Mutating an antibody Fv against the molybdopterin synthase sulfur carrier subunit

The surface this antibody covered was partly hydrophobic and partly acidic. On the target, the molybdopterin synthase sulfur carrier subunit from Verrucomicrobiae, strands presented Leu6, Phe8 and Met75, along with the charged Glu71. One loop carried Asp56, Cys57, Asp58 and Tyr59, and another added Pro68 and Gly69.

Target sequence: MTVRVLFFSVLRDITGCDQTDLSCAPDATLGTLLQQLQDRWPALRDWDPSLLLAIDCDYAQRDAPLHPGCEVAIMPPVQGG

Starting Fv: VH: QVQLQESGPGLVKPSETLSLTCTVSGFSILDHWHHWVRQAPGKGLEWLGVILPGIDPSYNTPFTSRLTISVDTSKNQFSLKLSSVTAADTAVYYCARTGNSVIKHWGQGTLVTVSS VL: EIVLTQSPDFQSVTPKEKVTITCRASQSVYTKLHWYQQKPDQSPKLLIKHASTLQSGIPSRFSGSGSGTDFTLTINSLEAEDAATYYCQQLSSLSATFGQGTKLEIK

The two are predicted to dock like this:
């Protein structure tokens, strides 16, 4: 399945793009997607414990399943929190 | 109980800035994506933009030069400012929140009239 | 920008009839197409998310179908209380759009 990943703030400097489309397994989760992204951009691993994740503008946990055409936001932590 | 409520002046003069605030309760503004949507009298819904605290807002393209959406986490509020208004900006303005990956929770709306 | 075009703009219908409203997207939105009902002087109310998932508390006479670019909202035996304006909506790349709306009136 195809998903779209949106990068924000300093994470765009790591990836060199605002967004990218990725092919994922039908049973992919946010967690497996994040590993895919970290394999492509290793510097994302330095952020991993602090990353905020959302699917279609709704916060989600790493075990959340992905859906065809969903848009995953990868965000640095909110300042102050 | 999830609640959103719009507040601000109901009348704005042409060329001035329309300014609205949405006060939320029953949840933390930090935890959700928030939207502004408007509806001119007798017309359809028009999406204006979305914000998540700590992330730059995303605006509907025609409004990028006039629209600012901001958040005040200490007051559990987010705001809309639309500069250089004309009569075409007369509308009911709604604030709204994402739930279950869709815009689900809406304020009651507030009418803003742009008139001399 | 993804444009959503609804059809019809307006329909006057008799109670208990089946009503079909269509929404066409200018490019694929997969199944990320949502339907709202708005009654006069009220906020929009979510009916169906993700093309076909009926929301809690919405009568089962409402259903949705479609994927890609072509979507349908169906009301299977219209009730008088269903007189309202209906909107389709999508959100892609942090940019949302609504269809222009379909107004249903009851004869």
């Amino acid at each position: 399945m195809t998903v779209r990943v949106l990068f924000f703030s300093v994470l765009r400097d790591i990836t060199g793009c605002d967004q990218t489309d990725l092919s994922c397994a039908p049973d992919a989760t946010l967690g497996t997607l994040l590993q895919q992204l970290q394999d492509r951009w290793p510097a994302l691993r330095d952020w991993d414990p602090s990353l905020l994740l959302a699917i279609d503008c709704d916060y989600a946990q790493r075990d959340a399943p992905l859906h065809p055409g969903c848009e995953v936001a990868i965000m640095p932590p909110v300042q102050g929190g | 109980q999830v609640q959103l409520q719009e507040s601000g002046p109901g009348l704005v003069k042409p060329s001035e800035t329309l300014s609205l605030t949405c006060t939320v309760s029953g949840f933390s503004i930090l935890d959700h994506w928030h939207h502004w949507v408007r509806q001119a009298p007798g017309k359809g819904l028009e999406w204006l933009g979305v914000i998540l605290p700590g992330i730059d807002p995303s605006y509907n393209t025609p409004f990028t030069s006039r629209l600012t959406i901001s958040v005040d986490t200490s007051k559990n509020q987010f705001s809309l400012k639309l500069s250089s208004v004309t009569a075409a900006d007369t509308a009911v303005y709604y604030c709204a929140r994402t739930g279950n990956s869709v815009i689900k929770h809406w304020g009651q709306g507030t009418l803003v009239t742009v008139s001399s | 920008e993804i444009v959503l075009t609804q059809s019809p703009d307006f329909q006057s219908v008799t109670p208990k009839e089946k009503v079909t409203i269509t929404c066409r997207a200018s490019q694929s939105v997969y199944t990320k197409l949502h339907w709202y009902q708005q009654k006069p002087d009220q906020s929009p109310k979510l009916l169906i998310k993700h093309a076909s998932t009926l929301q809690s508390g919405i009568p089962s006479r409402f259903s949705g179908s479609g994927s890609g670019t072509d979507f349908t909202l169906t009301i299977n035996s219209l009730e008088a209380e269903d007189a309202a304006t209906y909107y389709c909506q999508q959100l892609s790349s942090l940019s949302a759009t609504f269809g222009q709306g379909t107004k249903l009136e009851i004869k």

The structures and binding effects described here, however plausible, were predicted and not measured. Numbering runs sequentially along each chain, following no antibody scheme. Each candidate was built on and compared with the working design, the best so far, beginning with the starting Fv.

The first candidate changed light-chain Lys32 to Asp in CDR-L1. The lysine formed salt bridges with target Asp56 and Glu71 and hydrogen bonded to the Gly69 backbone. The candidate was predicted to bind far worse. No reliable complex could be modelled, probably because a carboxylate would be repelled by the acids that the lysine had paired with.

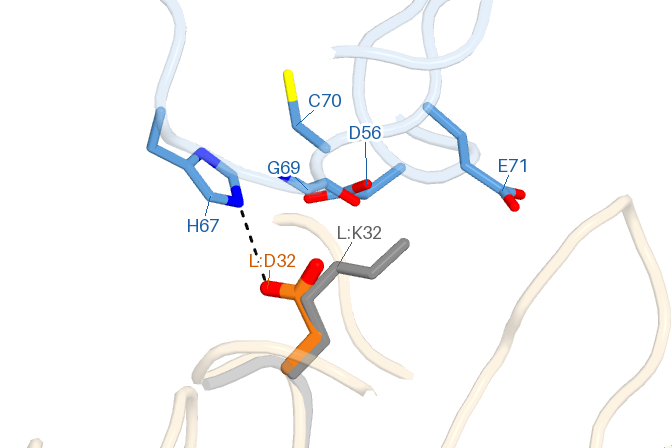
Light-chain Lys32 (gray) to Asp (orange), with target Asp56, Gly69 and Glu71 in blue. In every panel, a dashed line is a polar contact in that particular model; the text counts only contacts that most of the models share.

In CDR-H3, heavy-chain Thr98 to Arg replaced a small residue resting against target Cys57. This was computed to be unfavorable. The arginine kept that contact but found no salt bridge. Around it, hydrogen bonds rearranged, light-chain Leu91 left target Cys57, and heavy-chain Trp33 left target Met75, suggesting that the long side chain disturbed its neighbors.

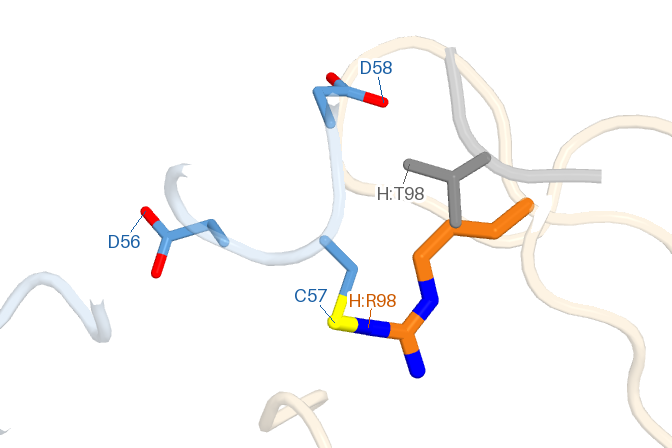
Heavy-chain Thr98 to Arg, with target Asp56, Cys57 and Asp58.

Light-chain Tyr30 to His altered the CDR-L1 ring lying over target Pro68 and Gly69. Predicted binding was essentially unchanged, and the tyrosine stayed. Histidine covered the same residues, so either flat ring seemed adequate for this loop.

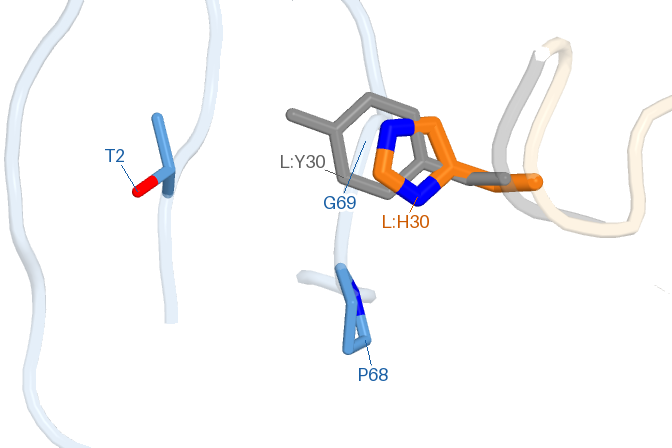
Light-chain Tyr30 to His, with target Thr2, Pro68 and Gly69.

Heavy-chain His32 to Trp enlarged a CDR-H1 residue that only grazed target Tyr59. The candidate was predicted to bind worse. Tryptophan engaged Tyr59 no further, and light-chain Leu94 lost its contact with target Leu6. The local contacts offered no clear explanation.

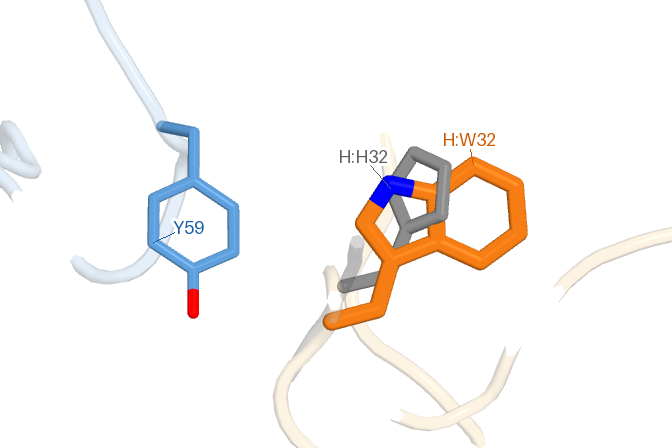
Heavy-chain His32 to Trp, with target Tyr59.

In CDR-H2, heavy-chain Ile55 to Trp changed a residue seated on target Phe8 and Met75. The mutation was computed to be about neutral and was not kept. The indole held those contacts and reached target Ser9 and Pro76, while heavy-chain Trp33 shifted from target Met75 to Phe8. Covering more surface apparently added little to what isoleucine already supplied.

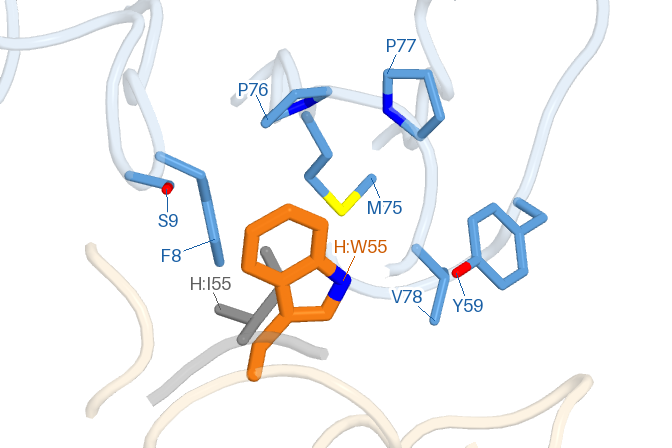
Heavy-chain Ile55 to Trp, with target Phe8, Ser9, Met75 and Pro76.

Heavy-chain Thr98 to Tyr returned to the threonine against target Cys57. This candidate was predicted to bind worse. Tyrosine lay against target Asp56 and Cys57 and hydrogen bonded to the Asp56 backbone. Elsewhere, light-chain Ser93 gained a bond to target Gln19, but heavy-chain Ser101 lost its bond to the target Ile55 backbone. Together with the arginine result, this suggested that bulk here cost more than its contacts returned.

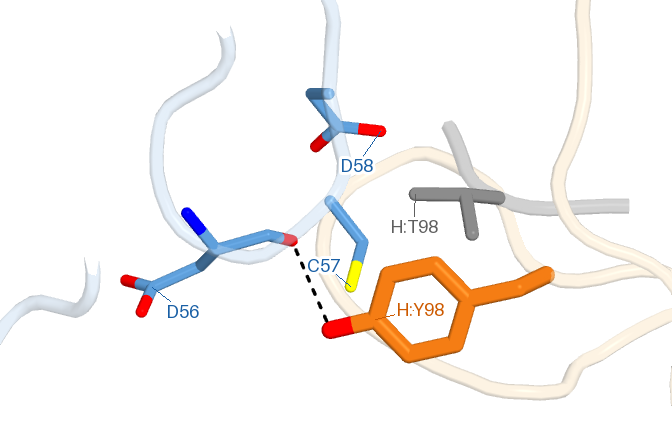
Heavy-chain Thr98 to Tyr, with target Asp56, Cys57 and Asp58.

Light-chain Lys32 to Phe put an aromatic ring in place of the amine that bridged target Asp56 and Glu71. It was computed to be strongly unfavorable, and no dependable binding geometry emerged. A nonpolar ring would presumably cover those carboxylates without compensating their charge.

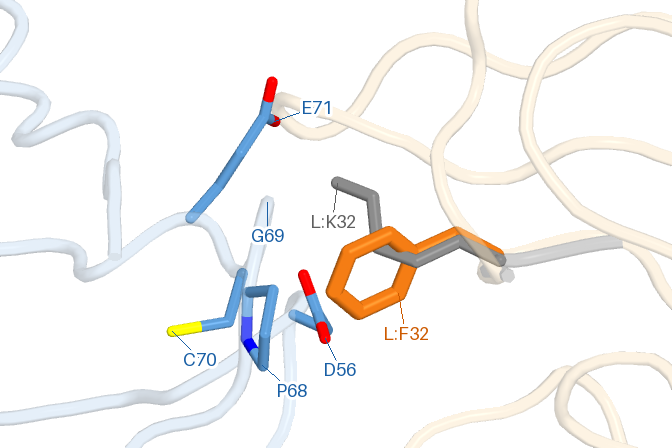
Light-chain Lys32 to Phe, overlaid on the working design's pose, with target Asp56, Gly69 and Glu71.

Light-chain Lys32 to Tyr offered a ring with a hydroxyl to the lysine's partners, target Asp56, Glu71 and Gly69. The Fv was predicted to bind far worse and could not be placed with confidence. With Asp, Phe and Tyr all faring badly, the likely common cause was loss of the positive charge.

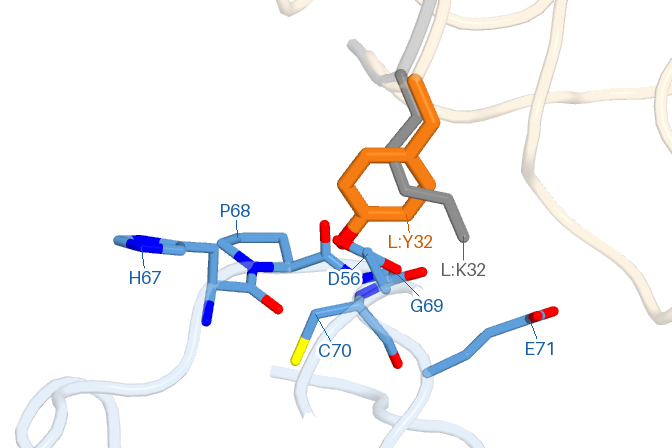
Light-chain Lys32 to Tyr, overlaid on the working design's pose, with target Asp56, Gly69 and Glu71.

The next candidate combined heavy-chain Thr98 to Lys, at the contact with target Cys57, and light-chain Lys32 to Arg, at the salt bridges to target Asp56 and Glu71. The pair was computed to be highly unfavorable and gave no trustworthy complex. Arginine preserved the charge but may have fitted poorly, or lysine may have crowded the heavy-chain site as other large residues seemed to. Neither mutation was tested alone.

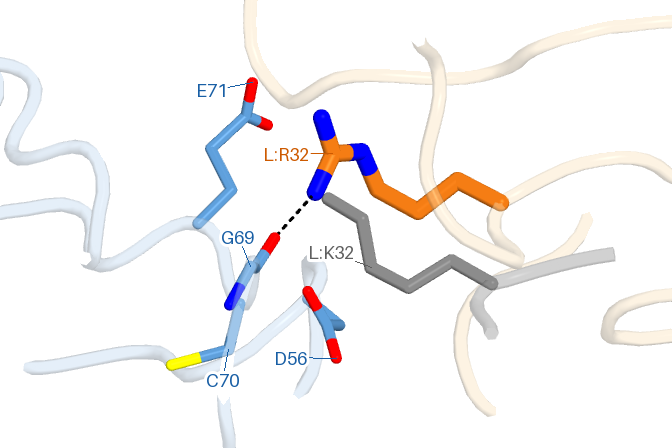
Light-chain Lys32 to Arg, with target Asp56, Gly69 and Glu71.

Heavy-chain Asn100 to Glu changed a CDR-H3 residue whose backbone hydrogen bonded to target Asp58. The candidate was predicted to bind better and became the working design. The backbone bond persisted and nothing new appeared, so the contacts did not explain the gain, which was surprising for an acid placed near an aspartate.

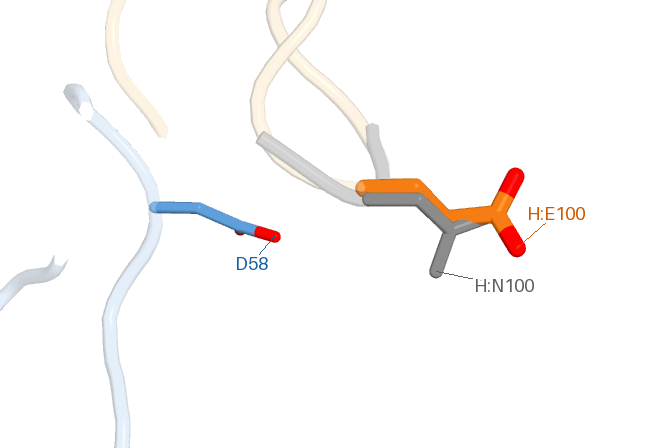
Heavy-chain Asn100 to Glu, with target Asp58.

Heavy-chain Leu30 to Phe, in CDR-H1, replaced a side chain that touched the target's terminal Gly81. This was computed to be favorable and was carried forward. The ring settled on target Val78, plausibly a better hydrophobic partner than a flexible glycine. Other contacts moved too. Heavy-chain Ser101 traded its hydrogen bond to the target Ile55 backbone for bonds to the Asp56 backbone and to Asp58, while light-chain Ser92 and Ser93 lost bonds to target Glu71 and Arg4, respectively.

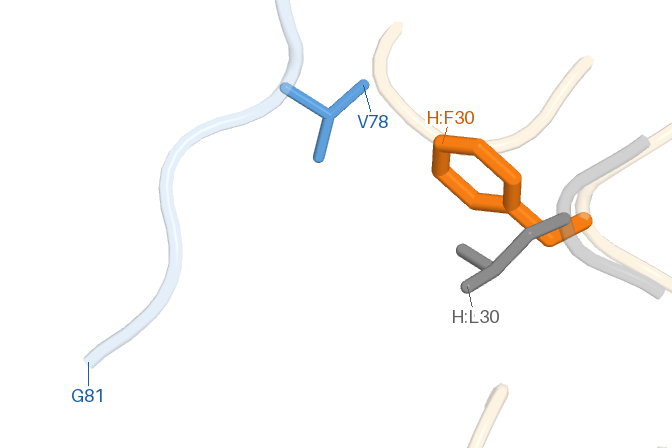
Heavy-chain Leu30 to Phe, with target Val78 and Gly81.

Heavy-chain Leu52 to Phe enlarged the CDR-H2 residue nestled against target Tyr59 and Met75. Binding was predicted to be worse. The ring kept both partners and reached the target's own Leu52, and some neighbors gained contacts, but heavy-chain Ser101 lost its hold on target Asp56 and its side-chain bond to Asp58. The added bulk may have pulled CDR-H3 out of its preferred fit.

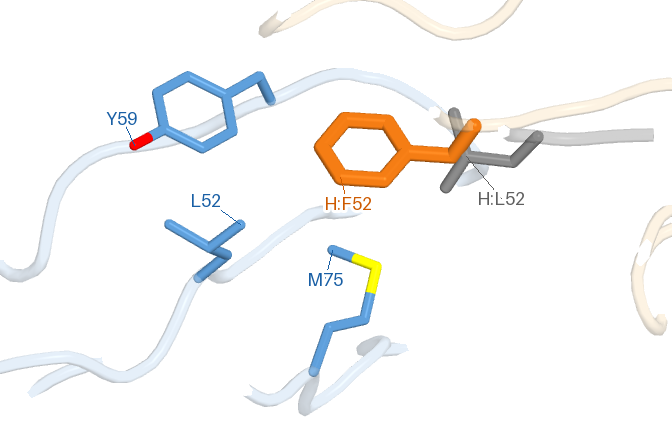
Heavy-chain Leu52 to Phe, with target Leu52, Tyr59 and Met75.

Heavy-chain Pro53 to Ala altered the adjacent residue, which only brushed target Val78. Computed binding stayed about level, so proline remained. Alanine was just as peripheral. Heavy-chain Thr98 regained contact with target Cys57, and light-chain Lys32 and Ser92 restored lapsed bonds to target Glu71, without evident net benefit.

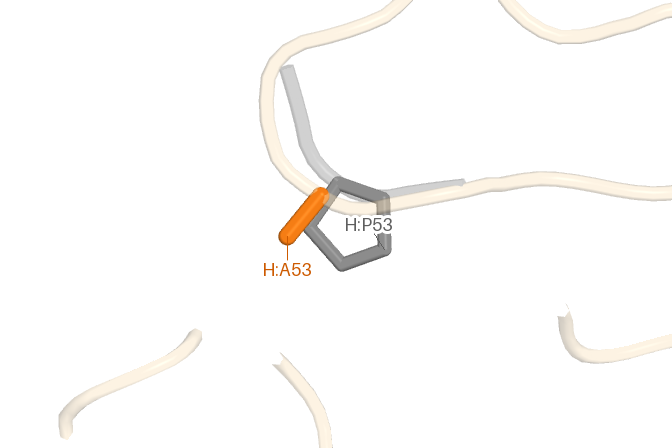
Heavy-chain Pro53 to Ala, with no target residue near enough to be drawn.

Heavy-chain Pro53 to Arg put a long, charged side chain at the same glancing contact with target Val78. The mutation was computed to be unfavorable. Arginine now leaned on Val78, while heavy-chain Phe30 lost that contact and heavy-chain Leu52 came away from target Tyr59. It seemed to have displaced a better partner for the valine.

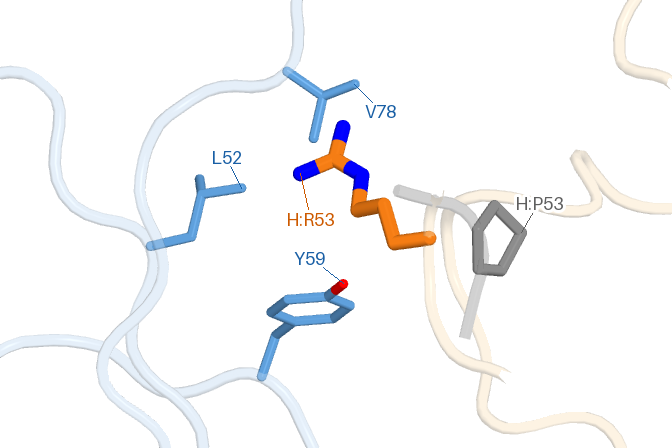
Heavy-chain Pro53 to Arg, with target Leu52, Tyr59 and Val78.

Heavy-chain Trp33 to Asp and heavy-chain Ser101 to His came together. The CDR-H1 tryptophan by then covered target Ala54, Cys57 and Tyr59, and the CDR-H3 serine hydrogen bonded to target Asp58 and the Asp56 backbone. The candidate was predicted to bind far worse, with no credible bound arrangement. Replacing an indole with an acid near an acidic loop could account for that, as could forcing a ring into the serine's place, but the effects could not be separated.

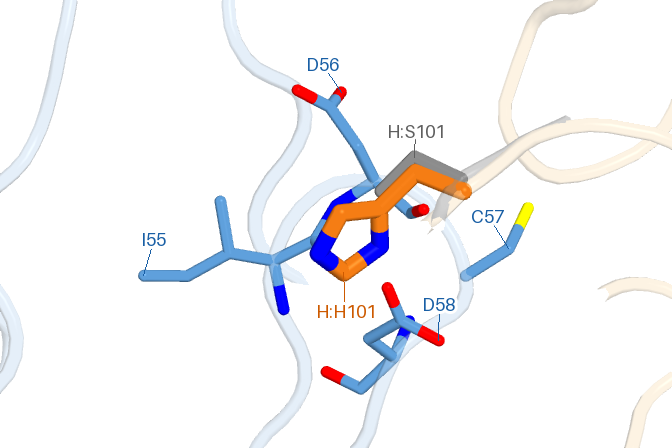
Heavy-chain Ser101 to His, overlaid on the working design's pose, with target Ile55, Asp56, Cys57 and Asp58.

In CDR-L3, light-chain Ser92 to Gln was paired with light-chain Ser93 to Ile. The former serine scarcely reached target Cys57 and Glu71, while the latter bonded to Glu71 through both hydroxyl and backbone. The combination was computed to be favorable, and both mutations entered the working design. Glutamine lay against Glu71, and isoleucine kept the backbone bond while contacting target Leu6, Asp56 and Glu71. Light-chain Lys32 recovered its salt bridge to Glu71, heavy-chain Thr98 returned to target Cys57, and heavy-chain Ser101 moved its bond from the Asp56 backbone to that of Cys57. Fuller packing probably outweighed the lost hydroxyl, though neither mutation could be credited alone.

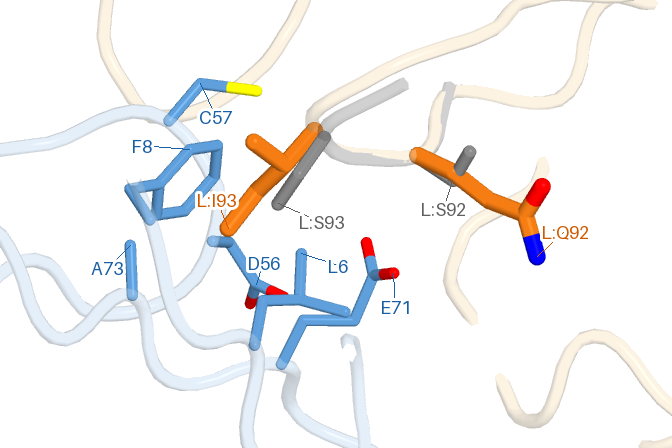
Light-chain Ser92 to Gln and Ser93 to Ile, with target Leu6, Asp56, Cys57 and Glu71.

Heavy-chain Leu52 to Phe was then tried in this new background, where leucine still touched target Tyr59 and Met75. It was again predicted to bind worse. Phenylalanine retained those contacts, but heavy-chain Trp33 lost target Asp58 and Tyr59, and heavy-chain Ser101 slid back from the target Cys57 backbone to Asp56. In both backgrounds the ring appeared to unsettle the residues holding this loop.

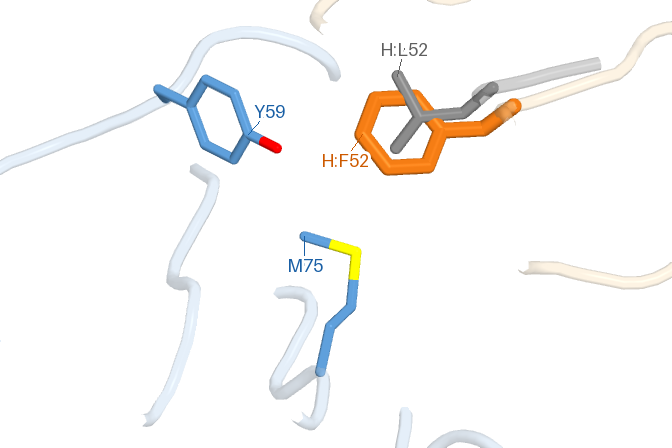
Heavy-chain Leu52 to Phe, with target Tyr59 and Met75.

Heavy-chain Leu52 to Val shortened that contact with target Tyr59 and Met75, while heavy-chain Glu100 to Asn restored the original residue at a site now only skimming target Asp58. Together they were computed to be unfavorable. Valine lost Met75 and hardly reached Tyr59, asparagine remained marginal, and heavy-chain Trp33 lost target Asp58. Valine was probably too short, but the reversion also undid an earlier gain, so either could have contributed.

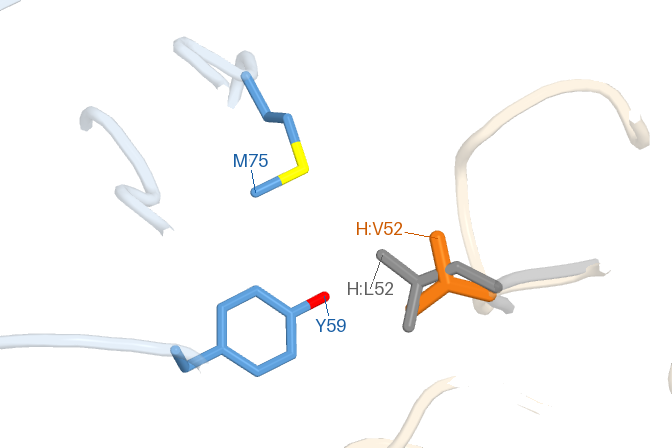
Heavy-chain Leu52 to Val, with target Tyr59 and Met75.

The best design overall therefore carried heavy-chain Leu30 to Phe and Asn100 to Glu, with light-chain Ser92 to Gln and Ser93 to Ile. It was predicted to bind far better than the starting Fv, through a confidently modelled interface.

Final Fv: VH: QVQLQESGPGLVKPSETLSLTCTVSGFSIFDHWHHWVRQAPGKGLEWLGVILPGIDPSYNTPFTSRLTISVDTSKNQFSLKLSSVTAADTAVYYCARTGESVIKHWGQGTLVTVSS VL: EIVLTQSPDFQSVTPKEKVTITCRASQSVYTKLHWYQQKPDQSPKLLIKHASTLQSGIPSRFSGSGSGTDFTLTINSLEAEDAATYYCQQLQILSATFGQGTKLEIK

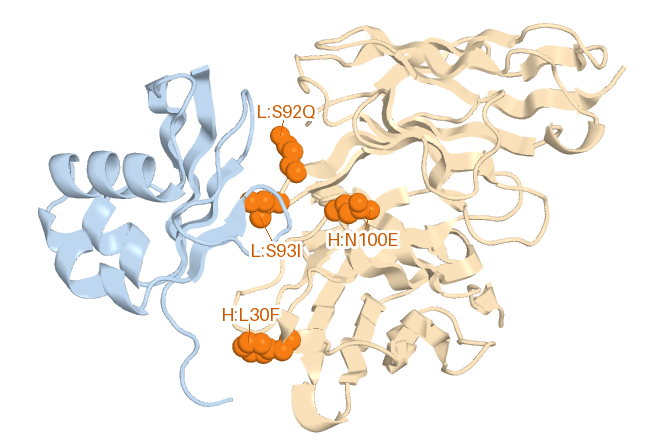
The whole final complex, with the target pale blue, the Fv pale orange and the side chains that differ from the start as orange spheres.

For this target, the predictions favored a lysine at light-chain 32, paired with target Asp56 and Glu71. They held the loop around target Cys57 with heavy-chain Trp33, a compact heavy-chain Thr98, a hydrogen-bonding heavy-chain Ser101 and light-chain Leu91. Hydrophobic side chains covered the remainder: heavy-chain Leu52 on target Tyr59 and Met75, heavy-chain Ile55 on target Phe8 and Met75, heavy-chain Phe30 on target Val78, and light-chain Leu94 on target Leu6 and Phe8. They also preferred light-chain Gln92 and Ile93 as a pair around target Glu71 and, for no visible reason, glutamate at heavy-chain 100.

His at light-chain 30, Ala at heavy-chain 53 and Trp at heavy-chain 55 were tolerated without predicted gain. The predictions argued against acidic or aromatic residues at light-chain 32, larger side chains at heavy-chain 32, 52, 53 and 98, and the joint replacement of heavy-chain Trp33 and Ser101. Added bulk tended to be favored where it met hydrophobic target surface while the Fv kept its hold on the acidic loop.